# Substitutions in a minibinder against CutA

The target was the divalent-cation tolerance protein CutA from unclassified Candidatus Peregrinibacteria.

Target sequence: MEQLFYITTKNKAEAKKIGRVLVKEKLATCINCWGGVDSVYWWKGKIEETKEGVLLVKTTEQLKRAVVKRIKELHSYEEPSIIGL

Starting binder: GSSYEYELPDPARKFLINAFDSAMEAARRGRFTREIARRALERVRRFFAEQGVEHADLYLGIFGSFLENLLRQQQ

The predicted pose of the binder on its target:
């Protein structure tokens, strides 16, 4: 069965950089990346707005653990958001 | 950002992956329109409701963002 991962990144450039490595190392069959979603919310009486990059990775269940490990090695965040679909 | 864990039941995961693949194929063939995107999102939303998927809005947001990116890439 195929496996998709949805990863948030600092920006689109990071998503593209990570995605290219995963494809070059044959850990992903394809990737998509784009600019992040604007999140607007109230926090402690202030409107907060954030933007991030998004990386979508298509791989296999056999490779899923290797993909997660490699993303963590490449990602600028210490604890990146990685969602298995 | 922070880490969190969510888990789709197998039927919902399979349905969502097929929805991603179908949208990518339609876009590759030059047939992906905003109406097709709307219908694709509605089908996933309906299936997730039938399956009682927890955190359905998260997955729908992810899929919706992907669909918008496909629409932009066809310019």
């Amino acid at each position: 069965m195929e496996q998709l991962f949805y990863i948030t990144t600092k920006n689109k450039a990071e998503a593209k950089k990570i995605g290219r490595v995963l494809v070059k190392e044959k850990l992903a069959t394809c990737i998509n990346c784009w600019g992040g979603v604007d999140s607007v919310y109230w926090w402690k009486g202030k409107i907060e707005e954030t933007k991030e990059g998004v990386l979508l990775v298509k791989t296999t269940e056999q490779l899923k653990r290797a993909v997660v490990k490699r993303i963590k090695e490449l990602h600028s965040y210490e604890e990146p958001s990685i969602i298995g679909l | 950002g922070s880490s969190y864990e969510y888990e789709l039941p197998d039927p919902a995961r399979k349905f969502l992956i097929n929805a991603f693949d179908s949208a990518m194929e339609a876009a590759r063939r030059g047939r992906f329109t905003r109406e097709i995107a709307r219908r694709a999102l509605e089908r996933v939303r309906r299936f997730f409701a039938e399956q009682g998927v927890e955190h359905a809005d998260l997955y729908l947001g992810i899929f919706g963002s992907f669909l918008e990116n496909l629409l932009r890439q066809q310019q």

All structures and effects on binding described here were computed rather than measured.

## G1S

Binder Gly1, in the N-terminal loop, grazed target Glu79. Replacing it left predicted affinity essentially unchanged, and the starting design was retained. Serine made the same marginal contact.

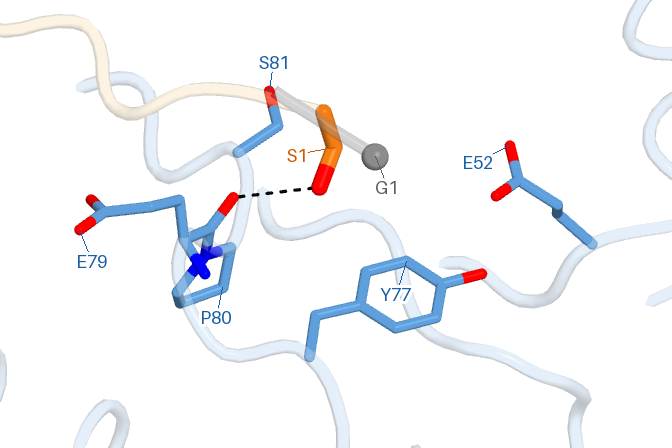
G1S near target Glu79, Pro80 and Ser81, with the old side chain gray, the new one orange and target residues blue. Each close-up shows one of several predicted models, with close polar atoms joined by dashes; the description keeps to bonds found in a majority of the models.

## I17A+F20S+F66V+N69L

In binder helix 1, Ile17 contacted target Glu2 and Leu4, and Phe20 covered Leu4, Leu56 and Leu85. In helix 3, Phe66 and Asn69 lay against target Trp34. The mutant was predicted to bind about equally well and was not kept. Ala17 and Ser20 made less contact, but Val66 reached target Tyr6 and Leu85, and Leu69 reached Val54, possibly compensating.

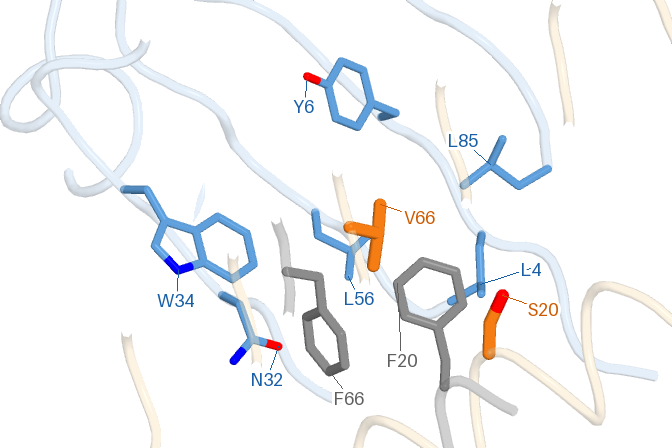
F66V and F20S with target Leu4, Tyr6, Trp34, Leu56 and Leu85.

## S3T+Y6F

In the binder's loop, Ser3 brushed target Glu79 and Pro80, and Tyr6 brushed Gly84. Predicted affinity held steady, and neither substitution was adopted. Thr3 remained peripheral, while Phe6 settled against target Ile83 without evident benefit.

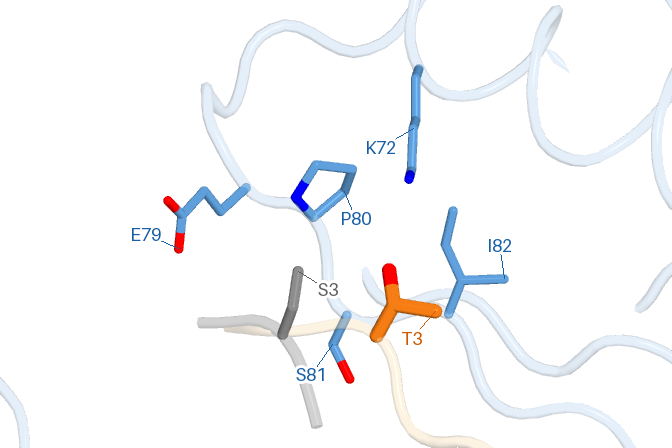
S3T near target Lys72, Pro80 and Ile82.

## R13M+S65G

Binder Arg13 in helix 1 formed a salt bridge with target Glu61 and leaned on Leu85; Ser65 in helix 3 hydrogen-bonded to target Trp34. The pair was predicted to impair binding and was dropped. The complex could not be modelled reliably. Methionine cannot form the salt bridge and glycine tends to destabilize helices, so either could have been responsible.

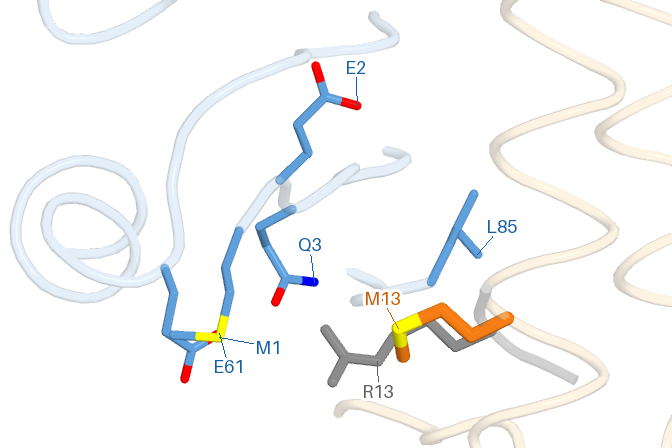
R13M near target Glu2, Glu61 and Leu85.

## Y4F+I17M+D21Q+N69A

Binder Tyr4 rested on target Ile83, Ile17 on Glu2 and Leu4, and Asn69 on Trp34. Asp21 in helix 1 paired with target Lys58 but sat near the like-charged Glu2. Predicted affinity decreased, and the starting design stood. With the binding mode uncertain, the loss of the salt bridge and of bulk beside Trp34 were only possible causes.

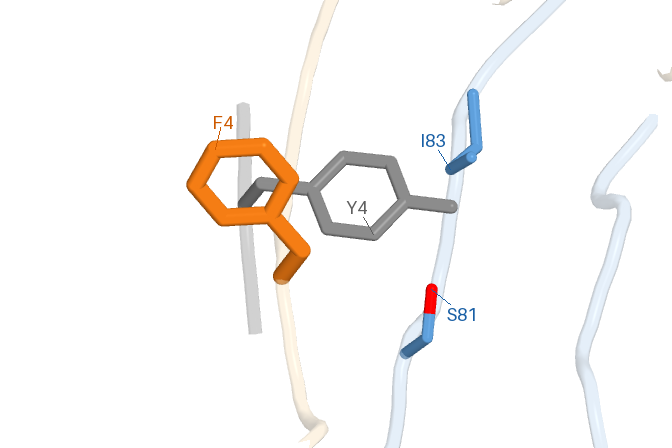
Y4F beside target Ser81 and Ile83.

## Y6M+I62E

Binder Tyr6 hardly contacted the target, whereas Ile62 in helix 3 nestled among target Tyr6, Ile83 and Leu85. This mutant was predicted to impair binding and was discarded. No dependable arrangement emerged, plausibly because burying a carboxylate in that hydrophobic patch is costly.

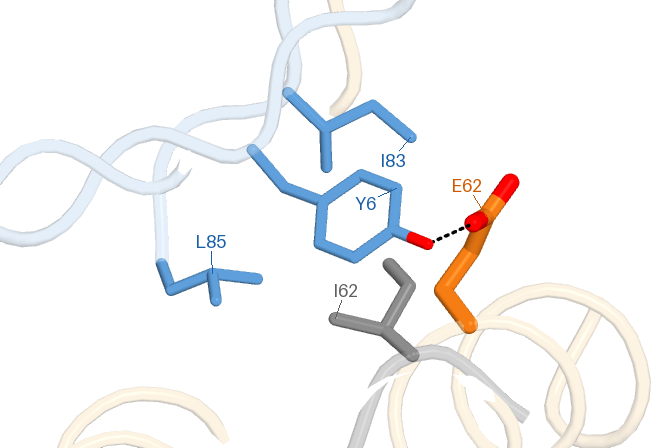
I62E among target Tyr6, Ile83 and Leu85.

## S3Y+N69Y

Binder Ser3 only skimmed target Glu79 and Pro80, while Asn69 lay against Trp34. Predicted affinity increased, making this the best design so far. Tyr3 lay across target Phe5, Val68 and Ile82, and Tyr69 contacted Trp34 and hydrogen-bonded to Asn32. Both rings probably buried additional surface, although their contributions could not be separated.

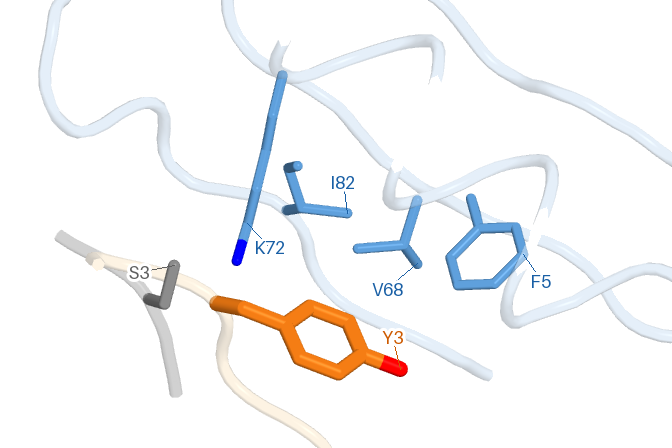
S3Y with target Phe5, Val68 and Ile82, the old binder overlaid on the new pose.

## S2N+I62R+S65D+Y69N

Binder Ser2 lightly touched target residues Glu79 to Ile82. In helix 3, Ile62 occupied the hydrophobic patch, Ser65 hydrogen-bonded to target Tyr6 and Trp34, and Tyr69 engaged Asn32 and Trp34. The substitutions were predicted to impair binding and were rejected. The binder's placement became uncertain, perhaps reflecting charge at position 62 and removal of the ring at 69.

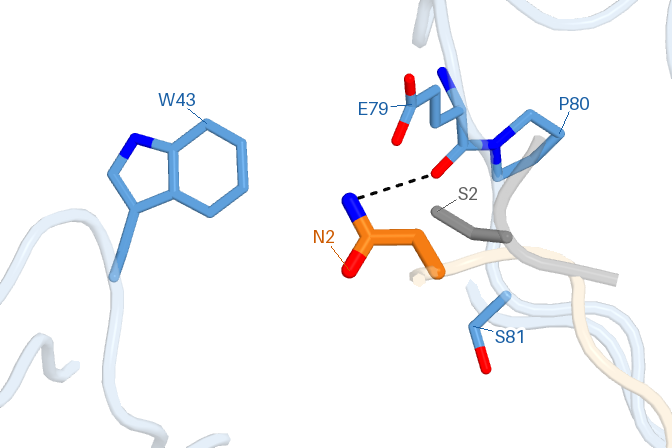
S2N near target Glu79, Pro80 and Ser81.

## Y4F+Y6P+K14R+A49E

Binder Tyr4 contacted target Ile83 and formed backbone hydrogen bonds with Ile82 and Gly84. Binder Tyr6 was peripheral, and Lys14 (helix 1) and Ala49 (helix 2) had no stable target contacts. There was no appreciable change in predicted affinity, so none was kept. Phe4 preserved the backbone bonds, which need no tyrosine hydroxyl, and the other positions stayed largely uninvolved.

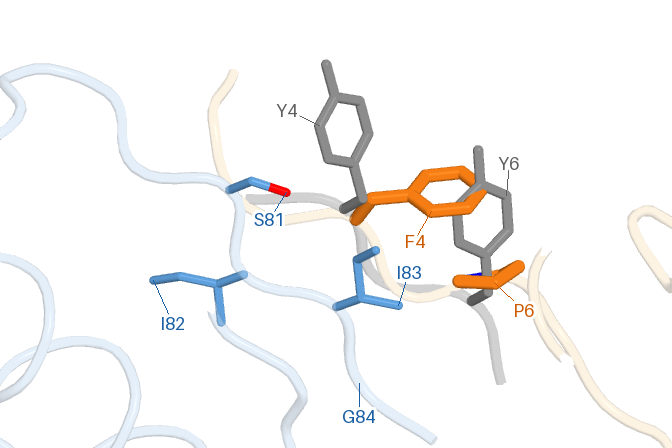
Y4F and Y6P along target Ile82, Ile83 and Gly84.

## E7N+F20P

Binder Glu7 in the loop formed a salt bridge with target Lys64, and Phe20 covered Leu4, Leu56 and Leu85. Predicted affinity decreased sharply, and the mutant was set aside. It yielded no reliable complex. Because serine at position 20 had been tolerated alongside other substitutions, distortion of helix 1 by proline seemed likelier than ring loss alone.

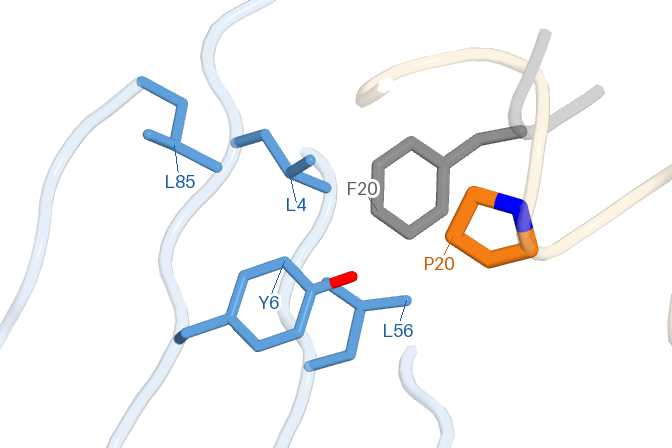
F20P facing target Leu4, Leu56 and Leu85.

## S65Q

Binder Ser65 hydrogen-bonded to target Tyr6 and Trp34. This single substitution was predicted to improve binding and joined the best design so far. Gln65 kept the bond to Tyr6 and lay against both aromatic residues, suggesting that its longer side chain added packing while retaining a suitable polar tip.

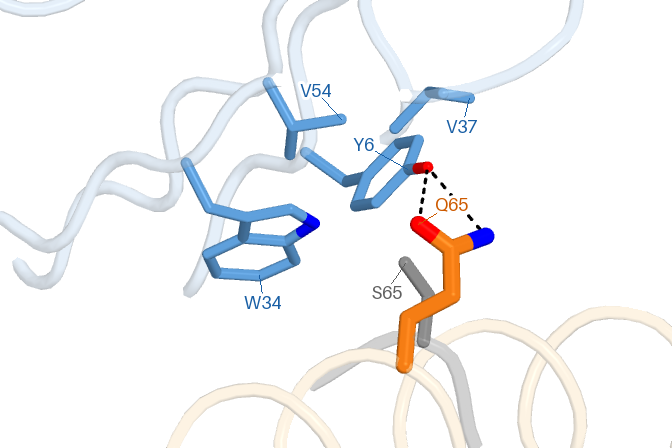
S65Q beside target Tyr6 and Trp34.

## G1S+P9A

Binder Gly1 now shared a backbone hydrogen bond with target Glu79, while Pro9, also in the loop, had no lasting contact. The effect on predicted affinity was neutral, and neither substitution was retained. Ser1 and Ala9 both stayed clear of the target. A new backbone bond between binder Tyr6 and target Gly84 may have offset the one lost.

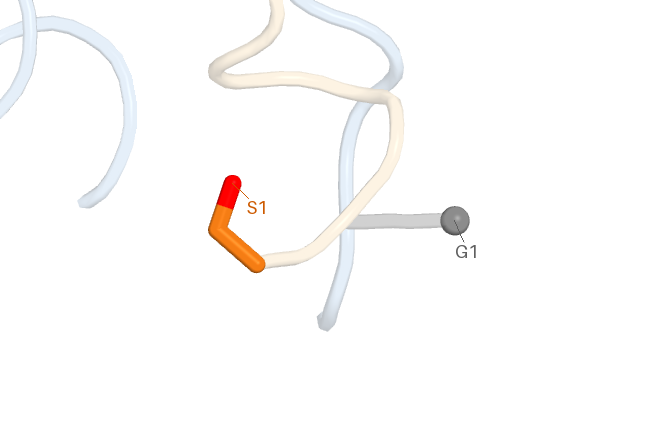
G1S, with the old binder overlaid on the new pose and no target residue close enough to show.

## Y6P+D21N+M24Q+R38D

Binder Tyr6 grazed target Ile83 and Gly84, and Asp21 lay between Lys58 and Glu2. Met24 in helix 1 grazed target Asn32, and Arg38 in helix 2 made no stable contact. Predicted affinity increased, and all four were carried forward. Asn21 hydrogen-bonded to both Glu2 and Lys58, and Gln24 to Asn32, while Pro6 and Asp38 gained no contacts. Relief of the repulsion from Glu2 may have helped, but no substitution was isolated.

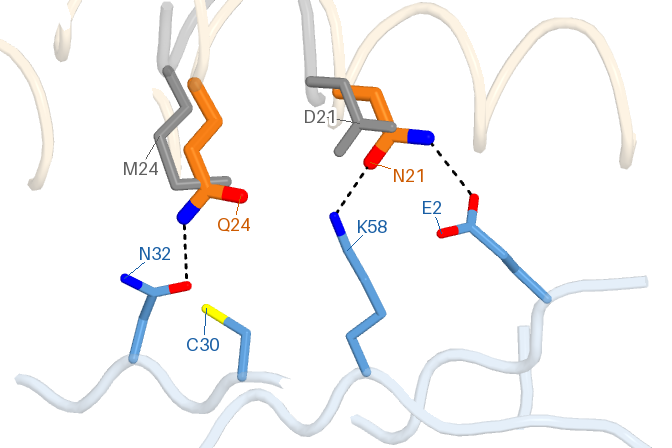
D21N and M24Q with target Glu2, Asn32 and Lys58.

## G1S+Y59L

Binder Gly1 brushed target Glu79 to Ser81, and Tyr59 in helix 3 rested against Leu85. Together the substitutions were predicted to improve binding, giving a new best design so far. Both new residues made only faint contact, although binder Tyr3 also reached target Gly84. The earlier neutral results with G1S hinted at a role for Leu59, but the contacts did not clearly explain the gain.

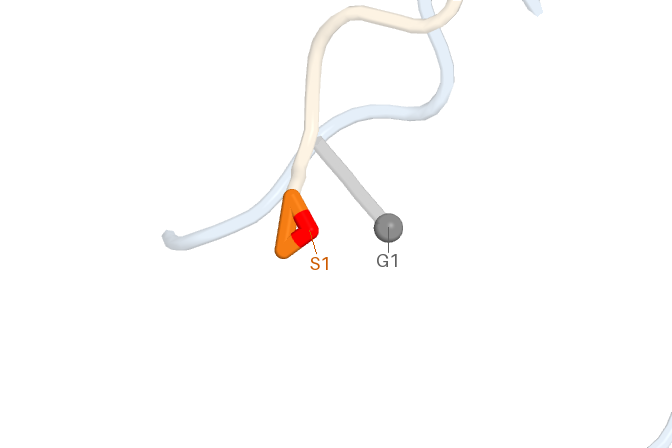
G1S, with the old binder superimposed on the new pose and no target residue within drawing range.

## Y4T+P6V+I17V+Q65R

Binder Tyr4 paired with the backbone of target Ile82 and Gly84, Pro6 lay on Ile83, and Ile17 met Glu2 and Leu4. Gln65 engaged target Tyr6 and Trp34. A large decrease in predicted affinity ruled this mutant out. Thr4 and Val17 preserved their contacts, but Val6 traded Ile83 packing for a backbone bond to Gly84, and Arg65 kept only the hydrogen bond to target Tyr6. Lost packing against the aromatic pair probably contributed.

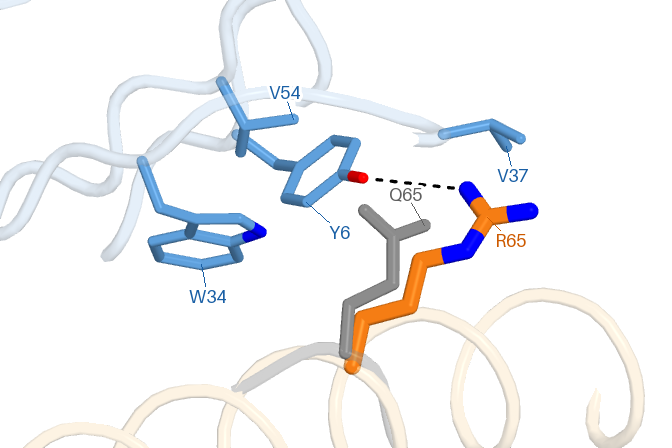
Q65R beside target Tyr6 and Trp34.

## N21Q+Y69F

Binder Asn21 bridged target Glu2 and Lys58, and Tyr69 hydrogen-bonded to Asn32 while lying against Trp34. The substitutions were predicted to impair binding and were not adopted. Gln21 bonded only to Glu2, and Phe69 kept its packing but lacked the hydroxyl for Asn32. Either missing hydrogen bond could have accounted for the decline.

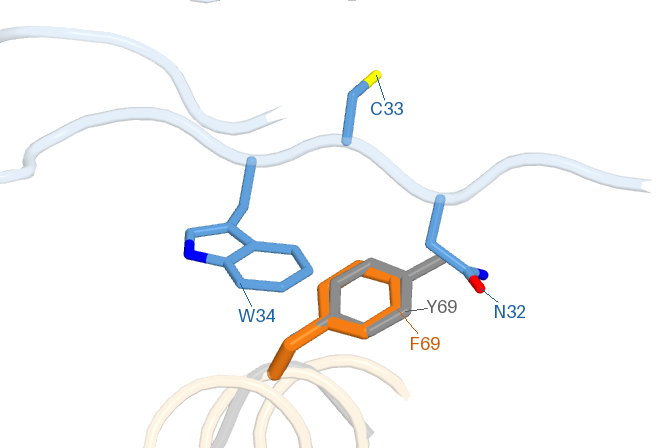
Y69F with target Asn32 and Trp34.

## Y3I+R13N+I62F+Q65Y

Binder Tyr3 covered target Phe5, Lys64, Val68, Ile82 and Gly84. Arg13 bound target Glu61 and the backbone of Glu2 and Leu85, Ile62 filled the hydrophobic patch, and Gln65 engaged Tyr6 and Trp34. Predicted affinity decreased steeply, and the mutant was discarded. No trustworthy complex was obtained. Smaller residues at 3 and 13 may have lost reach, while rings at 62 and 65 may have crowded the interface.

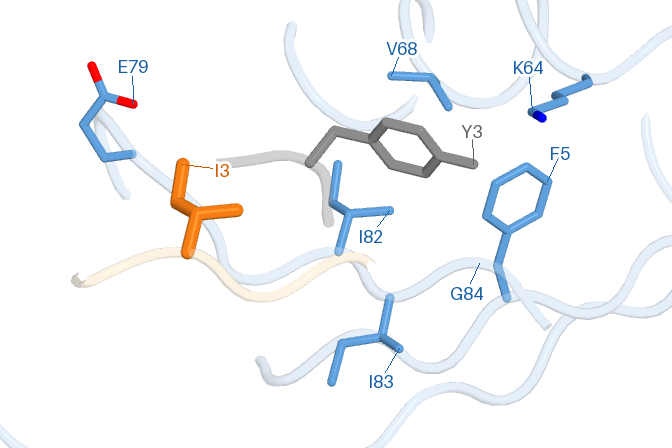
Y3I near target Phe5, Val68 and Ile82, the mutant overlaid on the earlier design's pose.

## Final design and target preferences

The best design overall carried G1S+S3Y+Y6P+D21N+M24Q+R38D+Y59L+S65Q+N69Y. Its interface was modelled with confidence, and its predicted affinity was far higher than that of the starting binder.

Final binder: SSYYEPELPDPARKFLINAFNSAQEAARRGRFTREIADRALERVRRFFAEQGVEHADLLLGIFGQFLEYLLRQQQ

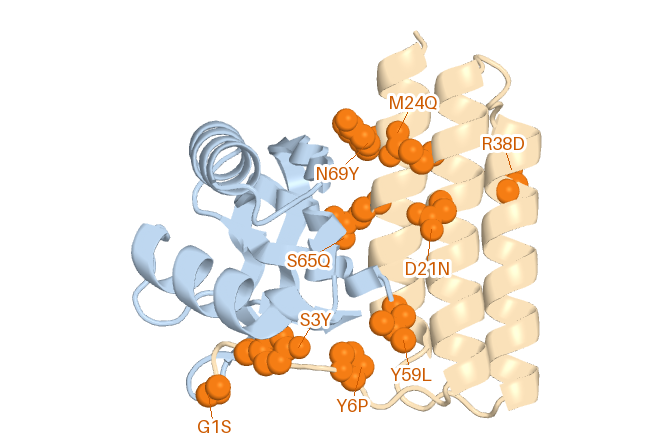
The final complex, with the target pale blue, the binder pale orange and substituted side chains as orange spheres.

The predictions favored a binder whose N-terminal segment paired with the backbone of target Ile82 and Gly84, with Tyr3 covering Phe5, Val68 and Ile82. Binder Ile17, Phe20, Ile62 and Phe66 supplied hydrophobic cover for target Leu4, Tyr6, Leu56, Ile83 and Leu85, although some of this packing could be redistributed.

Around that core, the favored side chains were arginine at binder position 13 for target Glu61, and neutral asparagine at 21 between Glu2 and Lys58. Glutamine at 65 and tyrosine at 69 combined packing with hydrogen bonds to target Tyr6, Trp34 and Asn32. Of these, only Gln65 was introduced alone.

On evidence from combined substitutions, the predictions argued against charge at binder position 62, proline within helix 1, shortening Arg13, and replacements that gave up the packing or hydrogen bonds of Tyr3, Asn21, Gln65 or Tyr69.